Designing a nanobody against a Flavobacteriales GOLD domain-containing protein

The target is a GOLD domain-containing protein from Flavobacteriales, possibly just one domain of it. The site lies mostly on its strands and mixes charged, aromatic and aliphatic side chains.

Target sequence: MKSLLKISLAAIIFGISFTSCKDDDDYQTIESVDKVKIDSVKIVNDTMDVFSVQSIRTYSTYSSGCKGFYGYDYVHLSDLERDITAYQFTTNGPCTQAIYTGANQINFRPQKVGTYTFKFWNGDNSWITKTIVVE

Starting nanobody: EVQLVESGGGVVQPGGSLRLSCAASGFTSTISILYWYRQAAGIERELIATIDSDGDTRYVDSVKGRFTISRDNSENTMYLQMNSLRAEDTGLYYCARREFLINFQQYWGQGTLVTVSS

Co-folded model of the target and the binder:
């Protein structure tokens, strides 16, 4: 199911795949949500045109297969200041014990020229600072 | 049904103090981010303070040092203590709440009016 995949005309032959051997009621549910530190941030271009779009990508480490990315709190402290905190979910078990890194992105489309400052919560009162010059 | 209700607004002289309250009902979780916004006449609504589920607070520069946001999870209530009020603090004050366990959705109160005049 899922997807698709390989859809389009080239994927028609493969639309027969998949399955599902599990009951639809066999999904895990979210038990909690809490902050997860952002380990690193990738910005493609540190200069961009106003009204254009680029993705800002964050990476976080999750301690088990029961944890994953839930969402960002993306706060506008001023026209040119953004604070970002990432949140993880935790589901009820059972879960693999494998630690893994997940990547997620924020689409940034500035409406004002200037040098934007982004701060990403990195745990323990620590923040990663990035800037993008918008022209 | 979920609801946010502000109270504590009123008329106050410059230099005075007010304490706003935001009572929440119908929410099933304390995992949330709480906000205060204000709106002066003819201006778009602006964020002034936020407090997350860990109690970490952030303020815009125009209120930093004068306003304090706090939360009481046992009463499902958020507060904004406003000290050293100025005429430019006049406006309609809204609380807002972002709920993580309901699709990360943000809910709004109806606002309480603060007028600072001599």
């Amino acid at each position: 199911m899922k997807s698709l995949l390989k859809i389009s005309l080239a994927a028609i032959i493969f639309g027969i795949s998949f399955t599902s051997c599990k009951d639809d009621d066999d999904y895990q549910t979210i038990e909690s949500v809490d902050k997860v530190k952002i380990d690193s941030v990738k910005i493609v271009n540190d200069t961009m045109d106003v009204f254009s779009v680029q993705s800002i990508r964050t990476y976080s480490t999750y301690s088990s297969g029961c944890k994953g990315f839930y969402g960002y709190d993306y706060v506008h402290l001023s026209d040119l200041e953004r604070d970002i905190t990432a949140y993880q979910f935790t589901t009820n078990g059972p879960c693999t014990q494998a630690i893994y890194t997940g990547a997620n992105q924020i689409n940034f489309r500035p409406q004002k020229v200037g040098t934007y400052t982004f701060k990403f919560w990195n745990g323990d009162n620590s923040w990663i600072t990035k800037t993008i010059v918008v022209e | 049904e979920v609801q946010l209700v502000e109270s504590g607004g009123g008329v106050v002289q410059p230099g005075g103090s007010l304490r706003l309250s935001c009572a929440a009902s119908g929410f099933t979780s304390t995992i949330s981010i709480l906000y205060w916004y204000r709106q002066a006449a003819g201006i778009e609504r602006e964020l002034i303070a936020t407090i997350d589920s860990d109690g970490d607070t952030r303020y815009v520069d125009s209120v930093k040092g004068r306003f304090t946001i706090s939360r009481d999870n046992s009463e499902n209530t958020m507060y904004l203590q406003m000290n050293s009020l100025r005429a430019e603090d006049t406006g309609l004050y809204y609380c807002a709440r972002r709920e993580f366990l309901i699709n990360f959705q943000q809910y709004w109160g109806q606002g309480t009016l603060v007028t600072v005049s001599s």

Every structure and binding outcome here is a computed prediction rather than a measurement. Residues are numbered sequentially along each chain, and all swaps are in the binder, whose recognition loops are CDR1, CDR2 and CDR3. Each variant is built on and compared with the current lead, initially the starting nanobody.

1. Q: Asp52 in CDR2 forms a salt bridge with target Lys35. What does D52G do? A: It is predicted to weaken binding and is dropped. No reliable pose emerges, but glycine has no carboxylate to offer the lysine, which probably explains the loss.

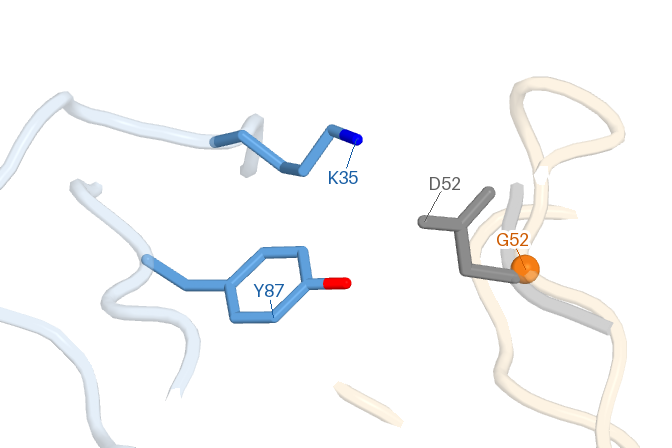
D52G overlaid near target Lys35 and Tyr87, with the old side chain gray, the new one orange and target residues blue. In every panel, a dashed line is a polar contact in that particular model; some don't hold up in repeat predictions, and the text doesn't count them.

2. Q: What if D52M replaces the same partner of target Lys35 with a long, flexible side chain? A: This is predicted to weaken binding greatly, so Asp52 stays. The complex cannot be modelled confidently. Methionine may compound the lost charge by crowding a polar spot with nonpolar bulk.

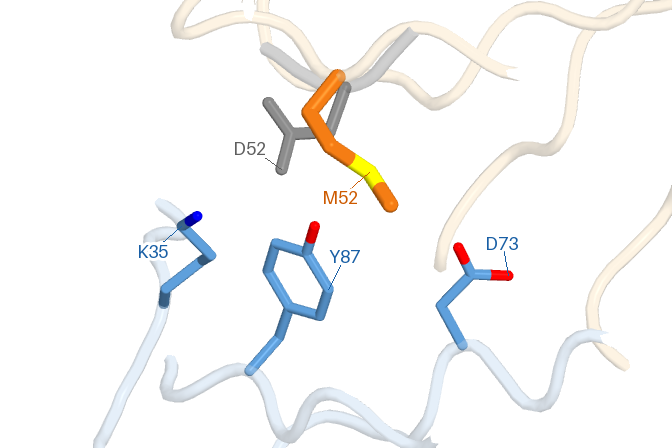
D52M overlaid near target Lys35, Asp73 and Tyr87.

3. Q: Asp54, also in CDR2, rests against target Lys35 and forms its own salt bridge to it. How does D54L fare? A: Leucine is predicted to weaken binding and is set aside. Its placement is uncertain, but the result suggests that hydrophobic contact cannot replace this charge pair.

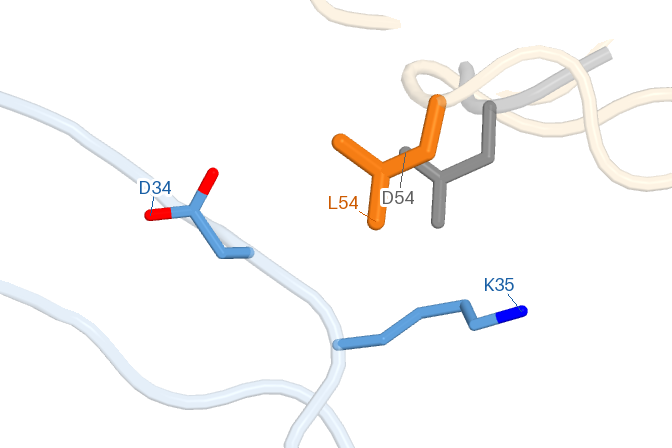
D54L with target Asp34 and Lys35.

4. Q: Asn103 in CDR3 only grazes target Tyr70. What comes of N103W? A: Predicted binding is about the same, and the current lead stands. Tryptophan also just brushes Tyr70, so its large ring apparently adds little. Elsewhere, binder Arg58 comes near the like-charged target Lys119.

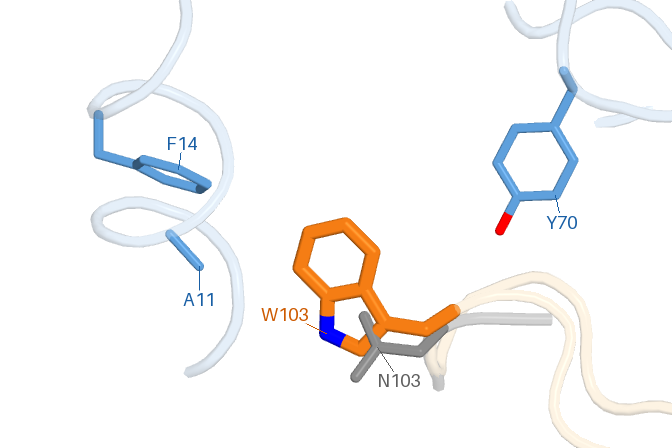
N103W with target Ala11, Phe14 and Tyr70.

5. Q: Phe104 in CDR3 lies against target Tyr70, Gly71 and Tyr72. What does adding a hydroxyl through F104Y do? A: It leaves predicted binding essentially unchanged and is not kept. Tyrosine contacts only Tyr70, which suggests that the ring's other contacts are worth little.

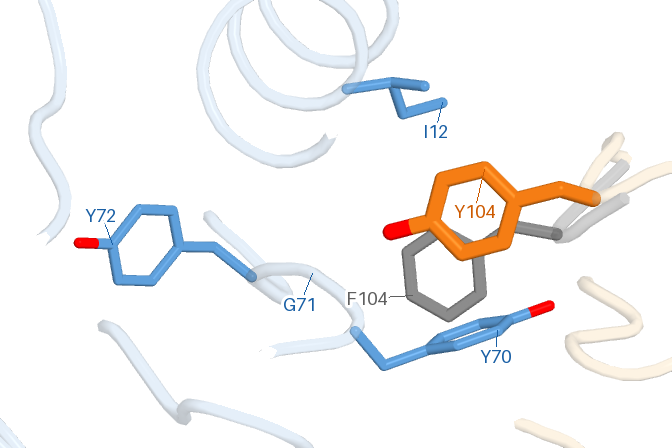
F104Y with target Tyr70, Gly71 and Tyr72.

6. Q: D52L puts a branched hydrocarbon where binder Asp52 pairs with target Lys35. What follows? A: The swap is predicted to weaken binding sharply and is discarded. It yields no dependable pose. Leucine and methionine both cost more than glycine, so nonpolar bulk seems less tolerable here than a gap.

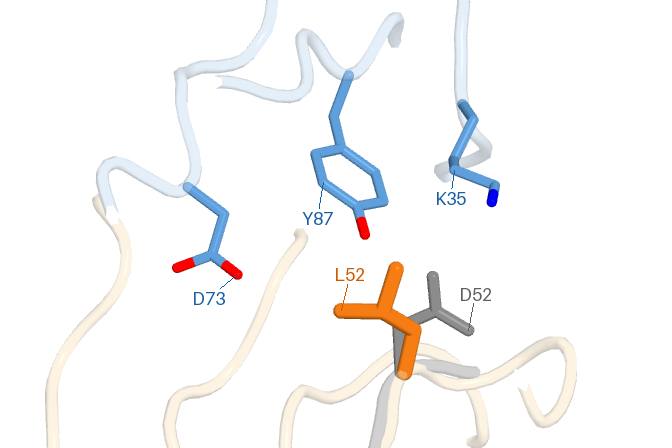
D52L overlaid near target Lys35, Asp73 and Tyr87.

7. Q: Arg58 in CDR2 leans on target Asp83 and Trp127, making a salt bridge with the aspartate. What is the effect of R58G? A: It is predicted to weaken binding severely, and arginine remains. No trustworthy structure results, but glycine presumably gives up both the charge pair and the packing, and may loosen the backbone.

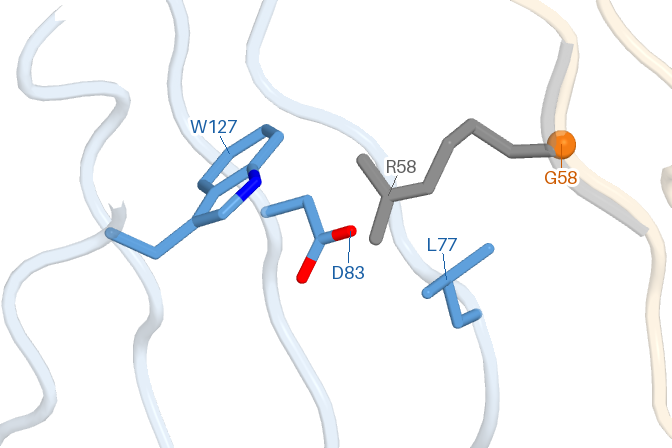
R58G overlaid near target Leu77, Asp83 and Trp127.

8. Q: F104D trades the CDR3 ring lying on target Tyr70, Gly71 and Tyr72 for a short acid. How does it compare? A: It is predicted to strengthen binding greatly, and the variant becomes the current lead. Asp104 keeps only the Tyr70 contact, and the nanobody shifts. Binder Arg98 gains a hydrogen bond to the backbone of target Tyr72, binder Leu101 meets target Ile30, and binder Asp52 settles against target Lys35. Binder Phe100 loses its backbone hydrogen bond to target Tyr70. The benefit may come from this reseating, which an aromatic ring at 104 could hinder.

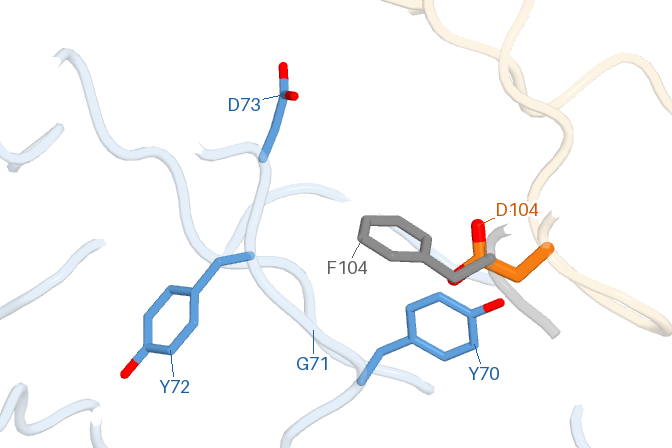
F104D with target Tyr70, Gly71, Tyr72 and Asp73.

9. Q: In the current lead, Ile31 in CDR1 sits against target Ser32 and Val33. What does I31N do? A: Asparagine is predicted to strengthen binding and is carried forward. It hydrogen-bonds to the backbone of Val33. An accessible strand backbone likely suits an amide, which can satisfy its polar groups as isoleucine cannot.

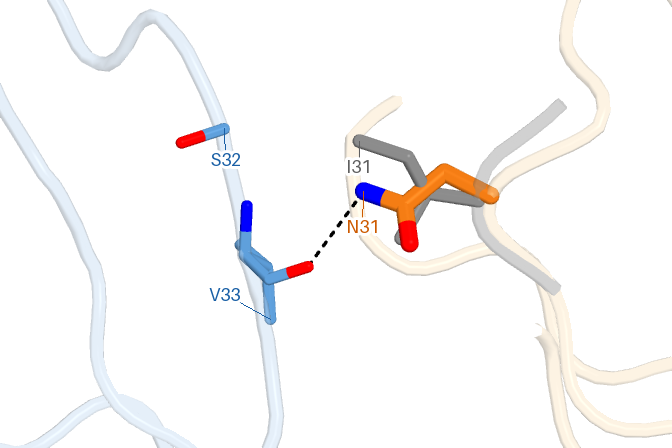
I31N with target Ser32 and Val33.

10. Q: Ser53 in CDR2 has no consistent contact with the target. What happens when S53T adds a methyl group? A: The swap is predicted to strengthen binding and joins the current lead. Thr53 lightly touches target Lys35 and Tyr87. Binder Arg58, paired with target Asp73 just before this swap, moves its salt bridge to Asp83, and binder Leu101 meets target Ser32. Threonine's branch may steady the loop and help position its neighbours.

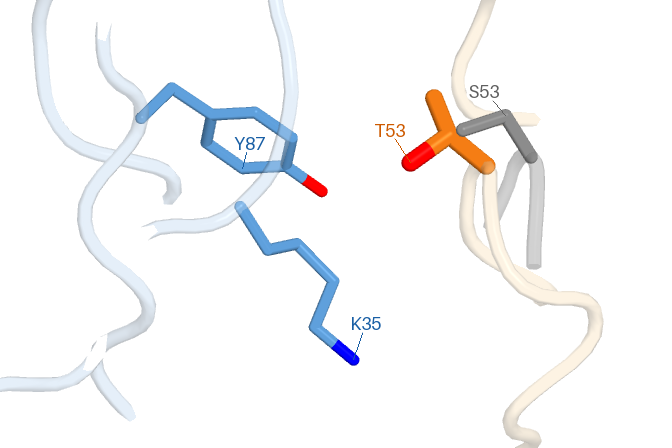
S53T with target Lys35 and Tyr87.

11. Q: Gly55 sits among the CDR2 aspartates without a lasting target contact. How does G55D fare? A: Predicted binding hardly moves, so glycine stays. Asp55 finds no partner either, although binder Thr53 now rests on target Tyr87. An extra acid seems of little use without a positive charge in reach.

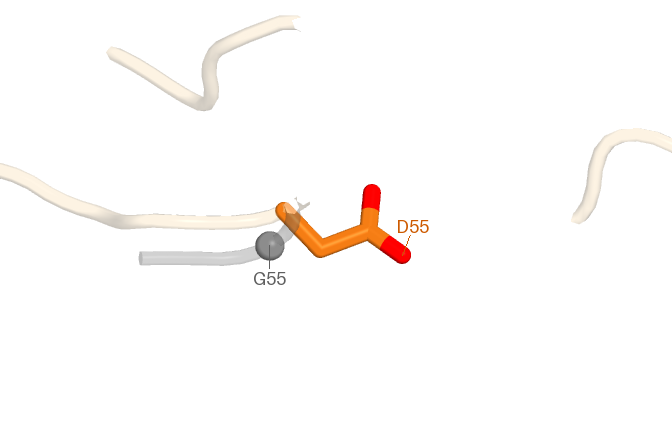
G55D, with no target residue close enough to be drawn.

12. Q: Arg98 in CDR3 hydrogen-bonds to the backbone of target Tyr72. What results from R98Y? A: Tyrosine is predicted to weaken binding and is not adopted. It makes no stable target contact, and the pose changes. Binder Leu101 moves from target Ser32 to Ile30, while its backbone hydrogen bond to target Tyr70 is new, as is a hydrogen bond from binder Asp104 to that tyrosine. These gains apparently do not repay the loss of arginine's bond.

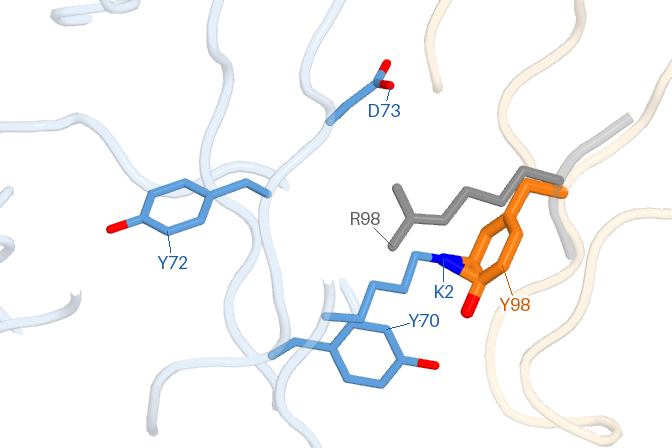
R98Y with target Tyr70, Tyr72 and Asp73.

13. Q: Ile102 in CDR3 makes no persistent target contact. What does I102P change? A: This swap is predicted to strengthen binding, giving the next current lead. Proline also stays off the target, while neighbouring Leu101 exchanges target Ser32 for Ile30. The contacts do not explain the gain, though proline may restrict the loop to a useful shape.

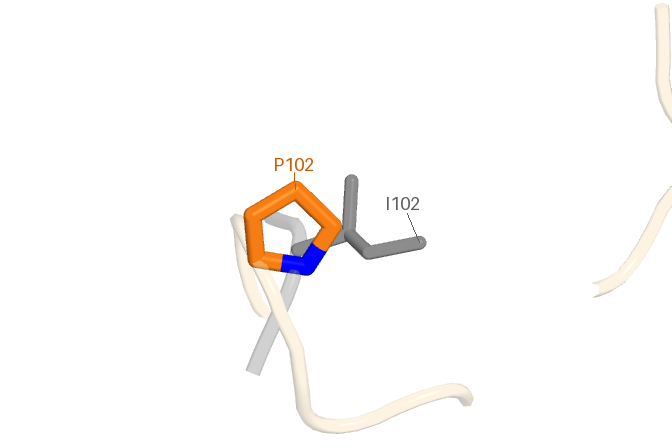
I102P, with no target residue near enough to show.

14. Q: Binder Thr53 skims target Lys35 and Tyr87. With Pro102 present, what does T53S do? A: Returning to serine is predicted to weaken binding, so threonine is retained. The light contacts vanish, and binder Arg58 touches target Asp83 without a salt bridge. This mirrors variant 10 and supports an organizing role for the methyl group.

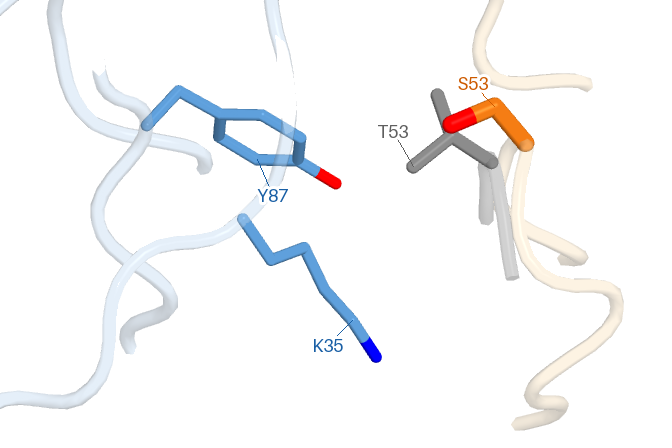
T53S with target Lys35 and Tyr87.

15. Q: R98I places an aliphatic side chain where binder Arg98 bonds to the backbone of target Tyr72. What is the outcome? A: It is predicted to weaken binding greatly, and the current lead holds. No convincing pose is found. Isoleucine's side chain cannot donate a hydrogen bond, and together with R98Y this suggests a need for arginine's reach and polar tip.

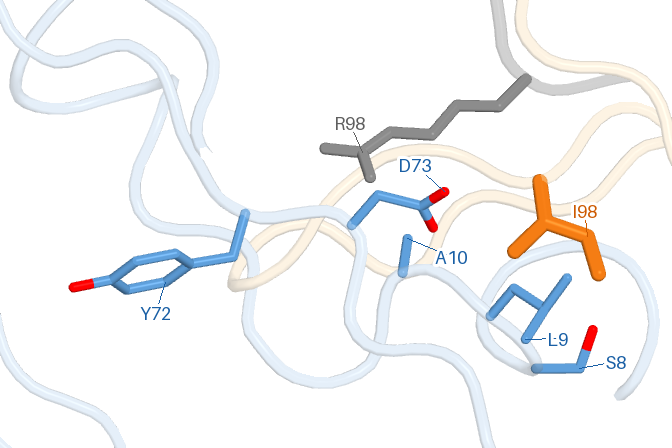
R98I overlaid near target residues including Tyr72 and Asp73.

16. Q: Ile33 in CDR1 nestles against target Asp73 and Tyr87. How does G at this position, I33G, compare? A: Glycine is predicted to weaken binding sharply and is rejected. It makes only glancing contact with Asp73, and the nanobody moves. Binder Asn31 trades its hydrogen bond to target Val33 for simple packing, while binder Asp52 and Val60 lose their packing against target Lys35 and Leu77, respectively. New contacts from binder Tyr35 to target Val75 and binder Phe100 to target Gly71 do not compensate. Isoleucine's bulk probably keeps the surrounding interface aligned.

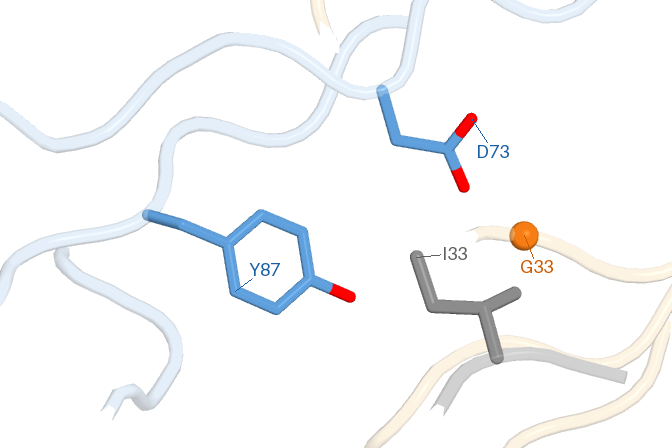
I33G with target Asp73 and Tyr87.

The best design overall is variant 13, which carries I31N, S53T, I102P and F104D. Together these swaps are predicted to strengthen binding greatly over the start, and the interface is modelled with confidence.

Final nanobody: EVQLVESGGGVVQPGGSLRLSCAASGFTSTNSILYWYRQAAGIERELIATIDTDGDTRYVDSVKGRFTISRDNSENTMYLQMNSLRAEDTGLYYCARREFLPNDQQYWGQGTLVTVSS

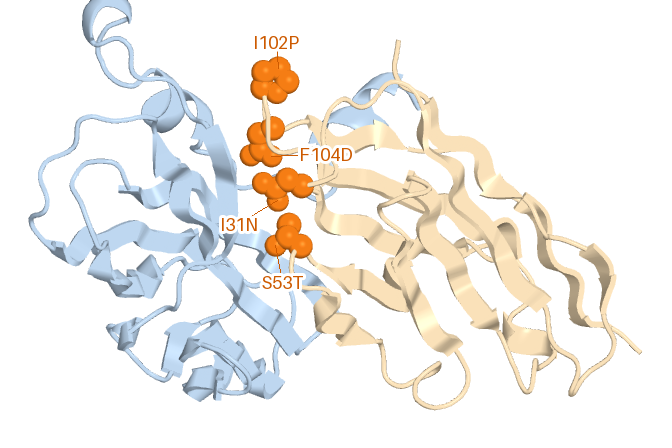
The final complex, with the target pale blue, the binder pale orange and the side chains that differ from the start as orange spheres.

The predictions favor an acidic CDR2 cluster, Asp52, Asp54 and Asp56, around target Lys35, with threonine at 53 and Arg58 reaching target Asp83 and Trp127. They favor hydrophobic bulk at binder position 33 against target Asp73 and Tyr87, and side chains that bond to the target's backbone: Asn31 to Val33 and Arg98 to Tyr72. In CDR3, they prefer proline to isoleucine at 102 and a small aspartate to an aromatic ring at 104. Binder Phe100 and Leu101 cover a patch formed by target Ile30, Val33, Tyr70 and Tyr87, although neither they nor Asp56 are varied here.

Tryptophan at binder position 103 or another acid at 55 brings no predicted benefit. The changes to avoid are nonpolar replacements for the acids at 52 and 54, glycine at 33 or 58, and the loss of arginine at 98.